# Mutating a nanobody against a DjlA-like domain

The target is a protein from Myxococcota that contains a co-chaperone DjlA N-terminal domain, and the sequence used here may be only part of it. The site is a mostly helical surface with a mix of hydrophobic and charged side chains.

Target sequence: MSGYDTEALTEGQLGALIEIMFLAAFADGEFSAQEQDNFREVVSRLGDSRLTSDVLSGLMLRAAVQLEREGRSARLAAARTELQDLDARRIALALAADVAGADGIESREREQLKETARALEISDAELARLVGQA

The binder is a nanobody (VHH) of 119 residues.

Starting design: EVQLVESGGGLVQPGGSLRLSCAASGRDFSKFAFGWFRQAPGQEREFVALIYGSQDNTDYSDSAKGRFTISRDNAKNTVYLQMNSLKPEDTGVYFCAAFYNDEDFKFYWGQGTQVTVSS

Predicted structure:
């Protein structure tokens, strides 16, 4: 799924999308080189004018702060609360999968995506269909 | 490589003021988002203030709103935290942090500066 239209989302929902993408990849205090490339590509594809370099830097710093303070589970729950619409949650999960590049067998990134899907109330089967494995 | 050095901490009485500085070295200072965080003894590190964007957008924790002001001076590559109406609860080590997403998506942390609010 590419070319998502995010213009209808509120600023809060857009921030929740960015946080979900961040949480899917940010492990051990940094992104891998591949995840950095994926993240840049996903943001470029969104083309949302609100996601300037400066705004994105602020959203990512805030996400990292909140992760450190509250933990992954609490931040996923907060994002779920912001993303009330199922279609928005499906977009968030698909974007997270693109950033993580989870296409291998039993990777840590794939297990984190399953946790994300559960927090967003999306089944494992739907996750597989969204990332093109169904 | 980004290096952050905090200064300006010290001992102050309740109701007093301090201004913390964070000197940043490296390139592209104006493209970084910066934050201040603090850690009290036996506590987890907590968010205090964030500054980002070309128009210096800011955000504050509930405990900092109305008392603390984050700002920056691009000519001096320095971020400030003006802390007014200090309370004993503000005691802790204050850390400067930076994030720059154009190269390595990495957080840079300073060494911290001690703030003690005590009568």
């Amino acid at each position: 799924m590419s070319g998502y239209d995010t213009e209808a989302l509120t600023e809060g929902q857009l921030g929740a999308l960015i946080e979900i993408m961040f949480l899917a990849a940010f492990a051990d205090g940094e992104f891998s080189a591949q995840e950095q490339d994926n993240f840049r590509e996903v943001v470029s594809r969104l083309g949302d004018s609100r996601l300037t370099s400066d705004v994105l830097s602020g959203l990512m710093l805030r996400a990292a702060v909140q992760l450190e303070r509250e933990g992954r589970s609490a931040r996923l729950a907060a994002a779920r609360t912001e993303l009330q619409d199922l279609d928005a949650r499906r977009i968030a999960l698909a974007l997270a999968a693109d950033v993580a590049g989870a296409d291998g067998i039993e990777s840590r990134e794939r297990e984190q995506l399953k946790e994300t899907a559960r927090a967003l109330e999306i089944s494992d089967a739907e996750l597989a269909r969204l990332v093109g494995q169904a | 490589e980004v290096q952050l050095v905090e200064s300006g901490g010290g001992l102050v009485q309740p109701g007093g003021s301090l201004r913390l500085s964070c000197a940043a070295s490296g390139r592209d200072f104006s493209k970084f988002a910066f934050g201040w965080f603090r850690q009290a003894p036996g506590q987890e590190r907590e968010f205090v203030a964030l500054i980002y964007g070309s128009q210096d957008n800011t955000d504050y924790s509930d405990s900092a709103k109305g008392r603390f002001t984050i700002s920056r001076d691009n000519a001096k590559n320095t971020v400030y935290l003006q802390m007014n109406s200090l309370k004993p609860e503000d005691t802790g080590v204050y850390f400067c942090a930076a994030f720059y997403n154009d190269e390595d998506f990495k957080f840079y942390w300073g060494q911290g500066t001690q703030v003690t609010v005590s009568s």

Residues are numbered sequentially along each chain, not by an antibody scheme. All structures and changes in binding here were computed, not measured.

## 1. D to V at position 59

In the nanobody's CDR2, D59 formed a salt bridge with the target's R62. With valine there, predicted affinity was lower, and the complex could not be modelled reliably. Valine cannot pair with arginine, so the missing charge is a likely cause.

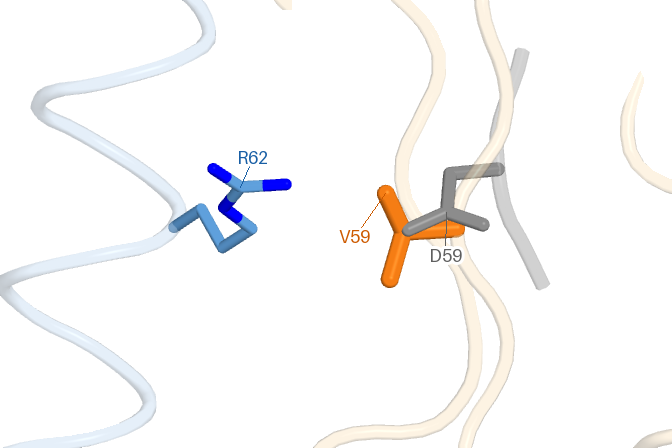
D to V at position 59 near the target's R62, with the old side chain gray, the new one orange and target residues blue. Dashes in these pictures mark polar contacts in a single prediction; the text counts only contacts that most of the models share.

## 2. F to T at position 99

F99, in CDR3, rested on the target's S57, M60 and L61. Threonine brought a predicted loss and left the binding pose uncertain. A small, polar side chain probably leaves this largely hydrophobic patch uncovered.

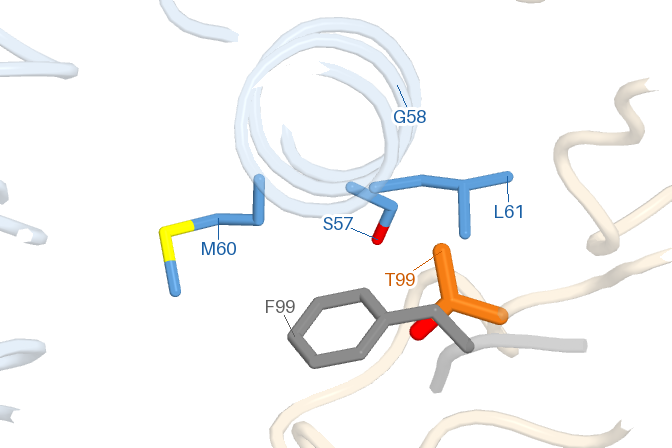
F to T at position 99, with the target's S57, G58, M60 and L61.

## 3. Y to W at position 52

CDR2's Y52 lay against the target's V55 and G58. Tryptophan left predicted affinity about the same, so the starting design stayed. The larger ring touched G58 but not V55, and its extra surface apparently added nothing.

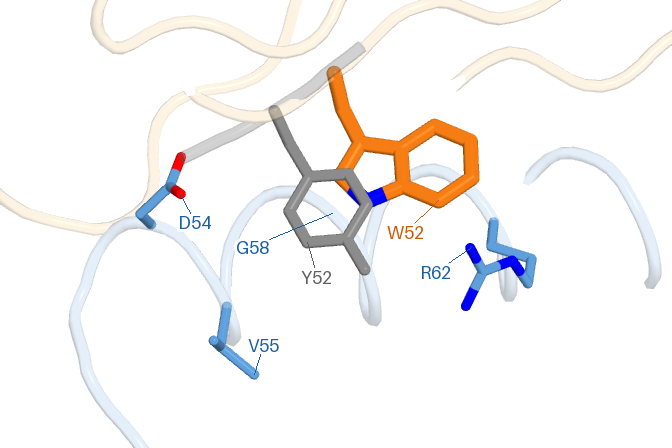
Y to W at position 52, with the target's D54, V55, G58 and R62.

## 4. F to Q at position 105

F105, in CDR3, sat among the target's F31, Q36, F39, R40 and M60. The predicted effect of glutamine was negative, and no dependable pose emerged. A polar amide is probably a poor partner for the phenylalanines and methionine lining this spot.

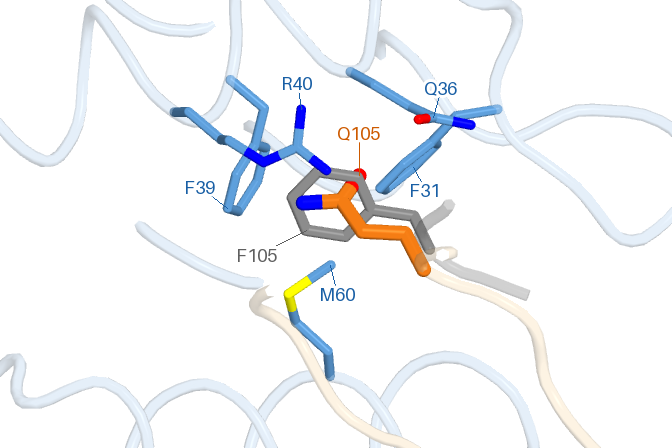
F to Q at position 105, with the target's F31, Q36, F39, R40 and M60.

## 5. F to I at position 107

Further along CDR3, F107 touched the target's F26, M60, L61 and A64. Predicted affinity hardly moved with isoleucine, and the mutation was not kept. I107 reached only L61 and A64, and the nanobody's D104 lost its backbone hydrogen bond to the target's Q36. Those contacts seem to have been dispensable.

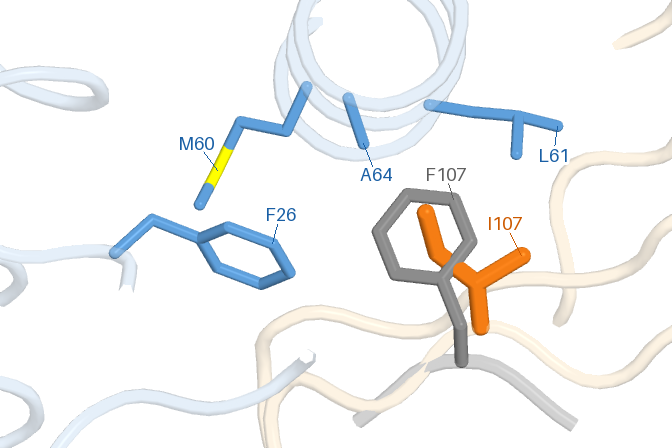
F to I at position 107, with the target's F26, M60, L61 and A64.

## 6. G to F at position 35

G35, in CDR1, only grazed the target's L61. Phenylalanine gave a predicted loss, and the nanobody could no longer be placed with confidence. There may simply be no room for a ring here.

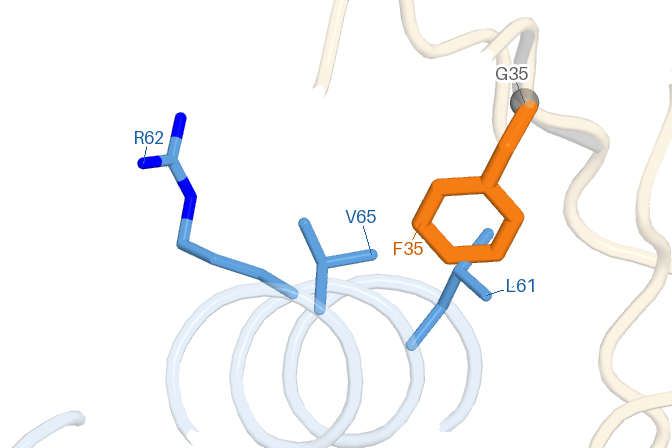
G to F at position 35, overlaid on the earlier design's pose, with the target's L61, R62 and V65.

## 7. N to W at position 101

CDR3's N101 made a hydrogen bond to the target's S57. With tryptophan, predicted affinity was far higher, and this became the best design so far.

W101 packed against the target's F39, R40, V43, S53, L56 and M60, and formed backbone hydrogen bonds with R40 and S57. The big indole ring probably fills a hydrophobic hollow that asparagine had left empty. In the framework, E46 gained a salt bridge with the target's R69, while E44 came close to the like-charged E68. The nanobody's D104 lost its backbone bond to Q36.

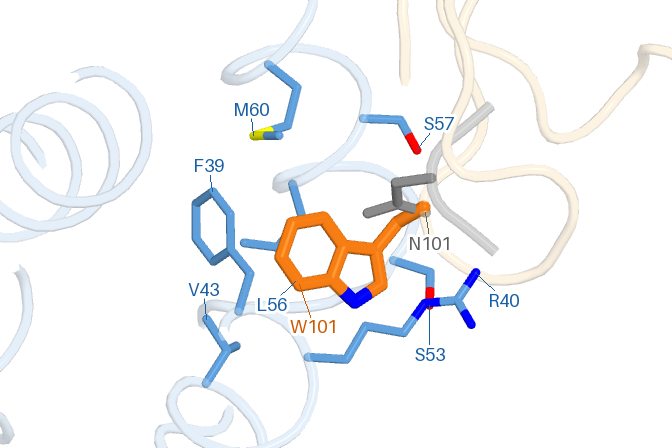
N to W at position 101, with the target's F39, R40, V43, S53, L56, S57 and M60.

## 8. F to M at position 105

With W101 carried forward, F105 still contacted the target's F31, Q36, F39, R40 and M60. Methionine was predicted to be roughly neutral and was not adopted. It kept F31, Q36 and R40 but lost F39 and M60. A long, flexible hydrophobic chain can apparently stand in for the ring.

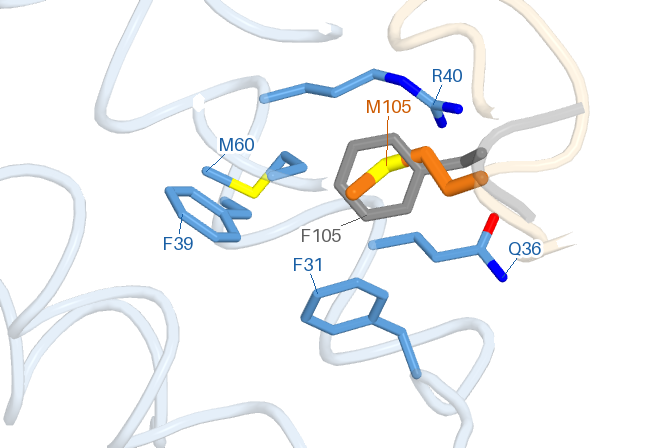
F to M at position 105, with the target's F31, Q36, F39, R40 and M60.

## 9. Y to F at position 52

Y52 was still resting on the target's V55 and G58. Removing its hydroxyl produced a predicted loss. F52 touched the same residues, so the contacts do not explain the drop.

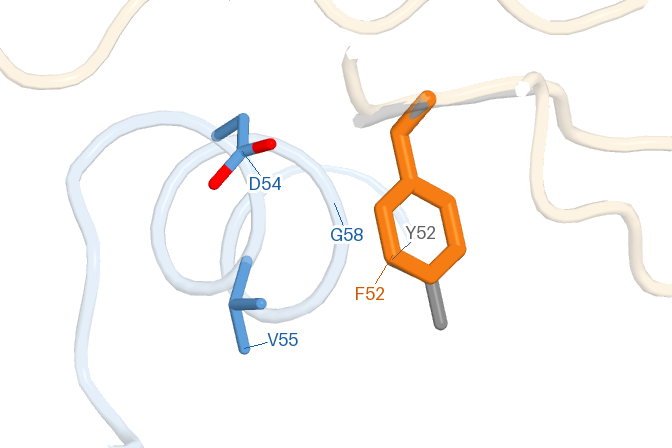
Y to F at position 52, with the target's D54, V55 and G58.

## 10. F to N at position 99

In the best design so far, F99 covered the target's S57, M60 and L61. Asparagine caused a large predicted loss. N99 reached only L61, and nearby W101 lost its backbone hydrogen bond to the target's R40. The phenyl ring may both cover the helix and help position CDR3.

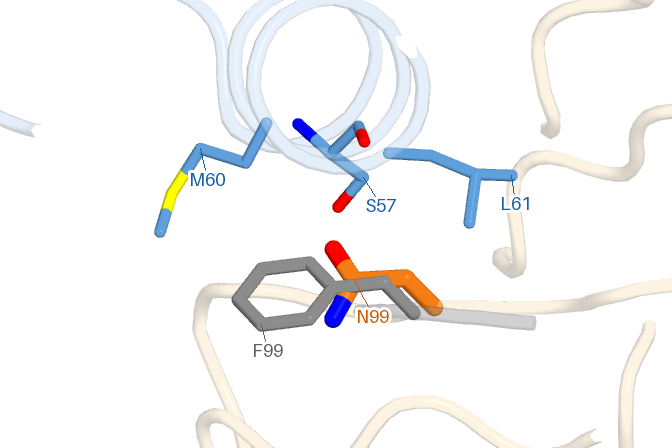
F to N at position 99, with the target's S57, M60 and L61.

## 11. L to H at position 50

L50, in CDR2, packed against the target's G58 and L61. Predicted affinity was lower with histidine. H50 stayed on G58 and formed a hydrogen bond to its backbone, but lost L61. The polar bond probably did not repay the lost leucine-to-leucine packing.

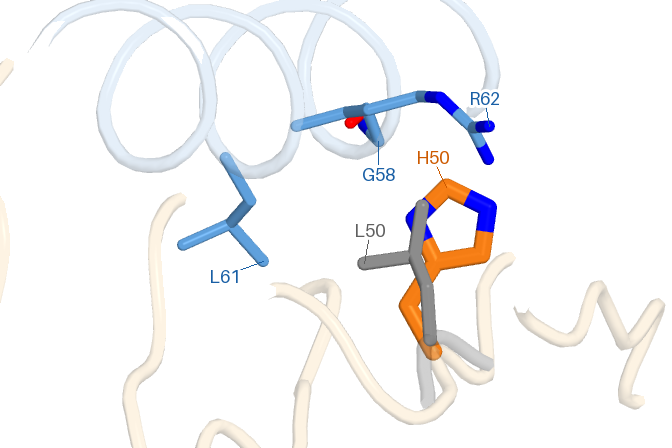
L to H at position 50, with the target's G58, L61 and R62.

## 12. F to Y at position 99

This mutation added a hydroxyl to the ring lying on the target's S57, M60 and L61. The predicted effect was strongly negative. Y99 kept those contacts, but W101 again lost its backbone bond to R40. Together with threonine and asparagine, this suggests that the position tolerates polar groups poorly, even on a ring.

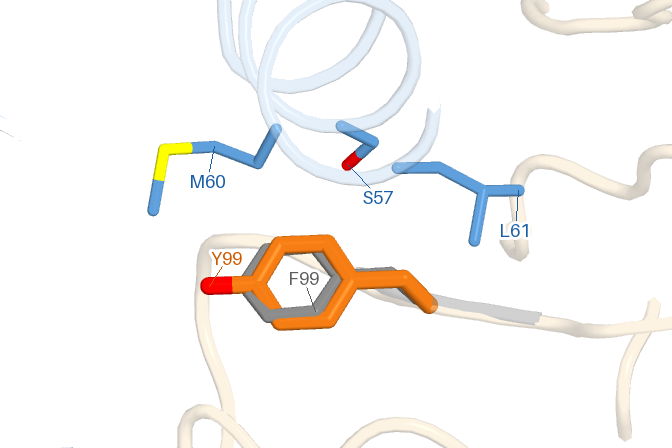
F to Y at position 99, with the target's S57, M60 and L61.

## 13. E to G at position 103

E103, in CDR3, met the target through a backbone hydrogen bond to R40. Glycine delivered a predicted gain and joined W101 in the best design so far.

The backbone bond survived. Elsewhere, the nanobody's E44 packed against the target's R69, and Y52 traded its contact with G58 for D54. The cause of the gain is unclear, though glycine may let the loop turn more easily, or shedding a negative charge may help against an acidic target.

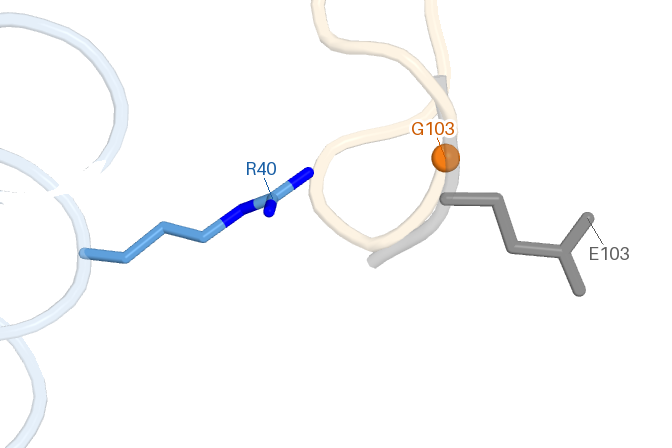
E to G at position 103, with the target's R40.

## 14. Y to F at position 52

With G103 in place, Y52 lay against the target's D54 and V55. Phenylalanine again gave lower predicted affinity. F52 touched V55 and G58, and CDR1 gained contacts with the target's S53, S57 and L61, but framework R45 lost a salt bridge with the target's E68.

Since tryptophan had been tolerated, this position may prefer a ring with a polar group, although no hydrogen bond from it was seen.

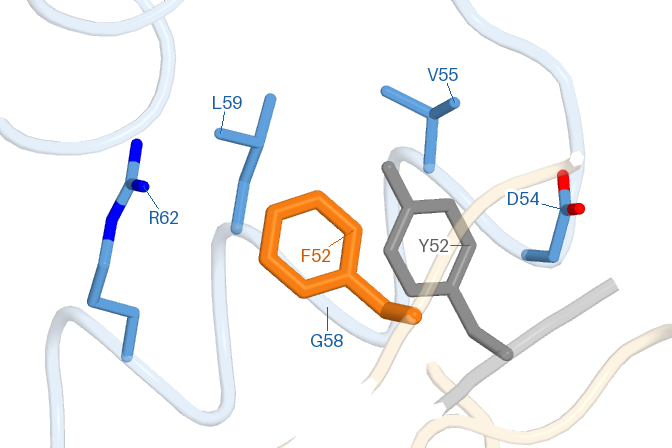
Y to F at position 52, with the target's D54, V55, G58, L59 and R62.

## 15. D to Y at position 102

CDR3's D102 formed a hydrogen bond with the target's S53. Tyrosine made no real difference to predicted affinity, so aspartate stayed. Y102 packed against S53 instead, apparently an even trade.

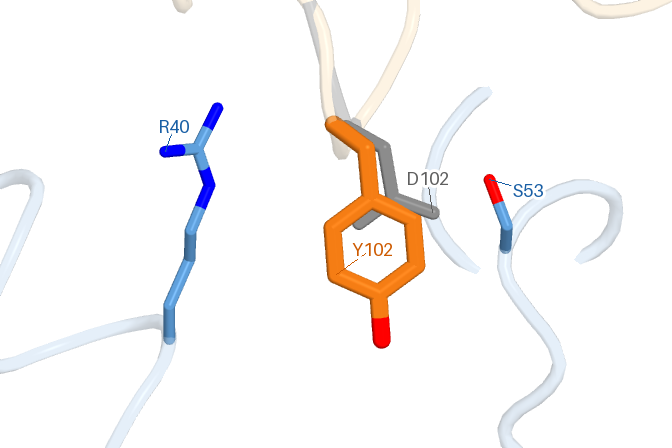
D to Y at position 102, with the target's R40 and S53.

## 16. F to V at position 105

F105 remained nestled among the target's F31, Q36, F39, R40 and M60. With valine, predicted affinity was much lower. V105 reached only F31 and Q36, and framework R45 lost its salt bridge with the target's E68. Given the results for glutamine and methionine, this spot seems to need length as well as hydrophobicity.

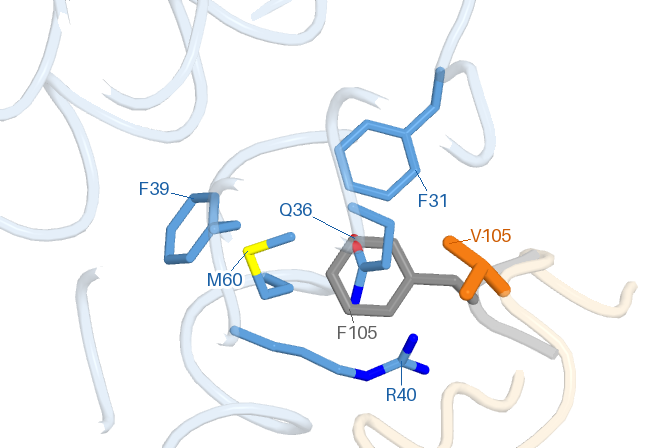
F to V at position 105, with the target's F31, Q36, F39, R40 and M60.

## 17. G to S at position 53

The nanobody's G53, in CDR2, made only glancing contact with the target's D54. Serine left predicted affinity essentially unchanged and was not kept. It formed side-chain and backbone hydrogen bonds with D54, and the nanobody's S54 gained a backbone bond there too. Such bonds may merely replace ones made with water.

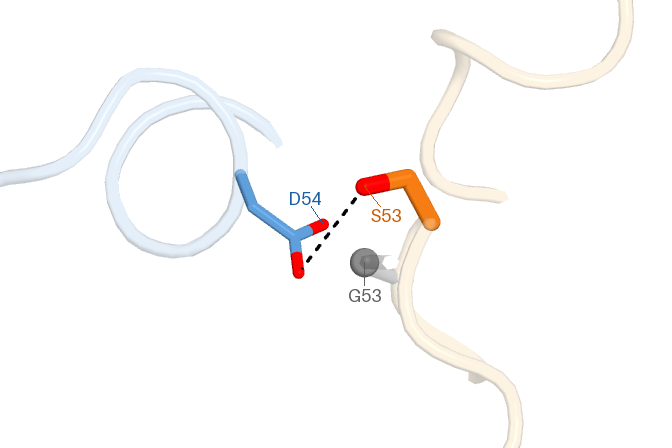
G to S at position 53, with the target's D54.

## What this target wants from a binder

The best design overall carried two mutations, N to W at position 101 and E to G at position 103. Its modelled interface was confident, and its predicted affinity was far higher than at the start.

Final design: EVQLVESGGGLVQPGGSLRLSCAASGRDFSKFAFGWFRQAPGQEREFVALIYGSQDNTDYSDSAKGRFTISRDNAKNTVYLQMNSLKPEDTGVYFCAAFYWDGDFKFYWGQGTQVTVSS

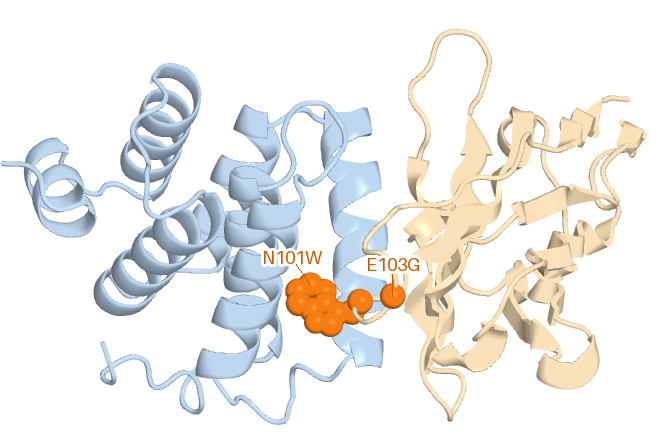
The final complex, with the target pale blue, the nanobody pale orange and side chains that differ from the start as orange spheres.

The predictions favor an interface carried by large hydrophobic side chains in CDR3, gathered around the target's M60. They call for tryptophan at nanobody position 101, reaching the target's F39, V43 and L56, and phenylalanine at 99, over M60 and L61. Position 105 does best with a long nonpolar side chain, phenylalanine or methionine, and 103 with glycine rather than glutamate.

In CDR2, they favor leucine at 50, tyrosine or tryptophan at 52, and aspartate at 59 to pair with the target's R62. Nanobody positions 53, 102 and 107 each accepted the one alternative tried.

The predictions argue against polar groups at 99, short or polar side chains at 105, a bulky ring at 35, histidine at 50, phenylalanine at 52 and valine at 59. Added hydrogen bonds alone brought no predicted gain, and the largest one came with new hydrophobic packing.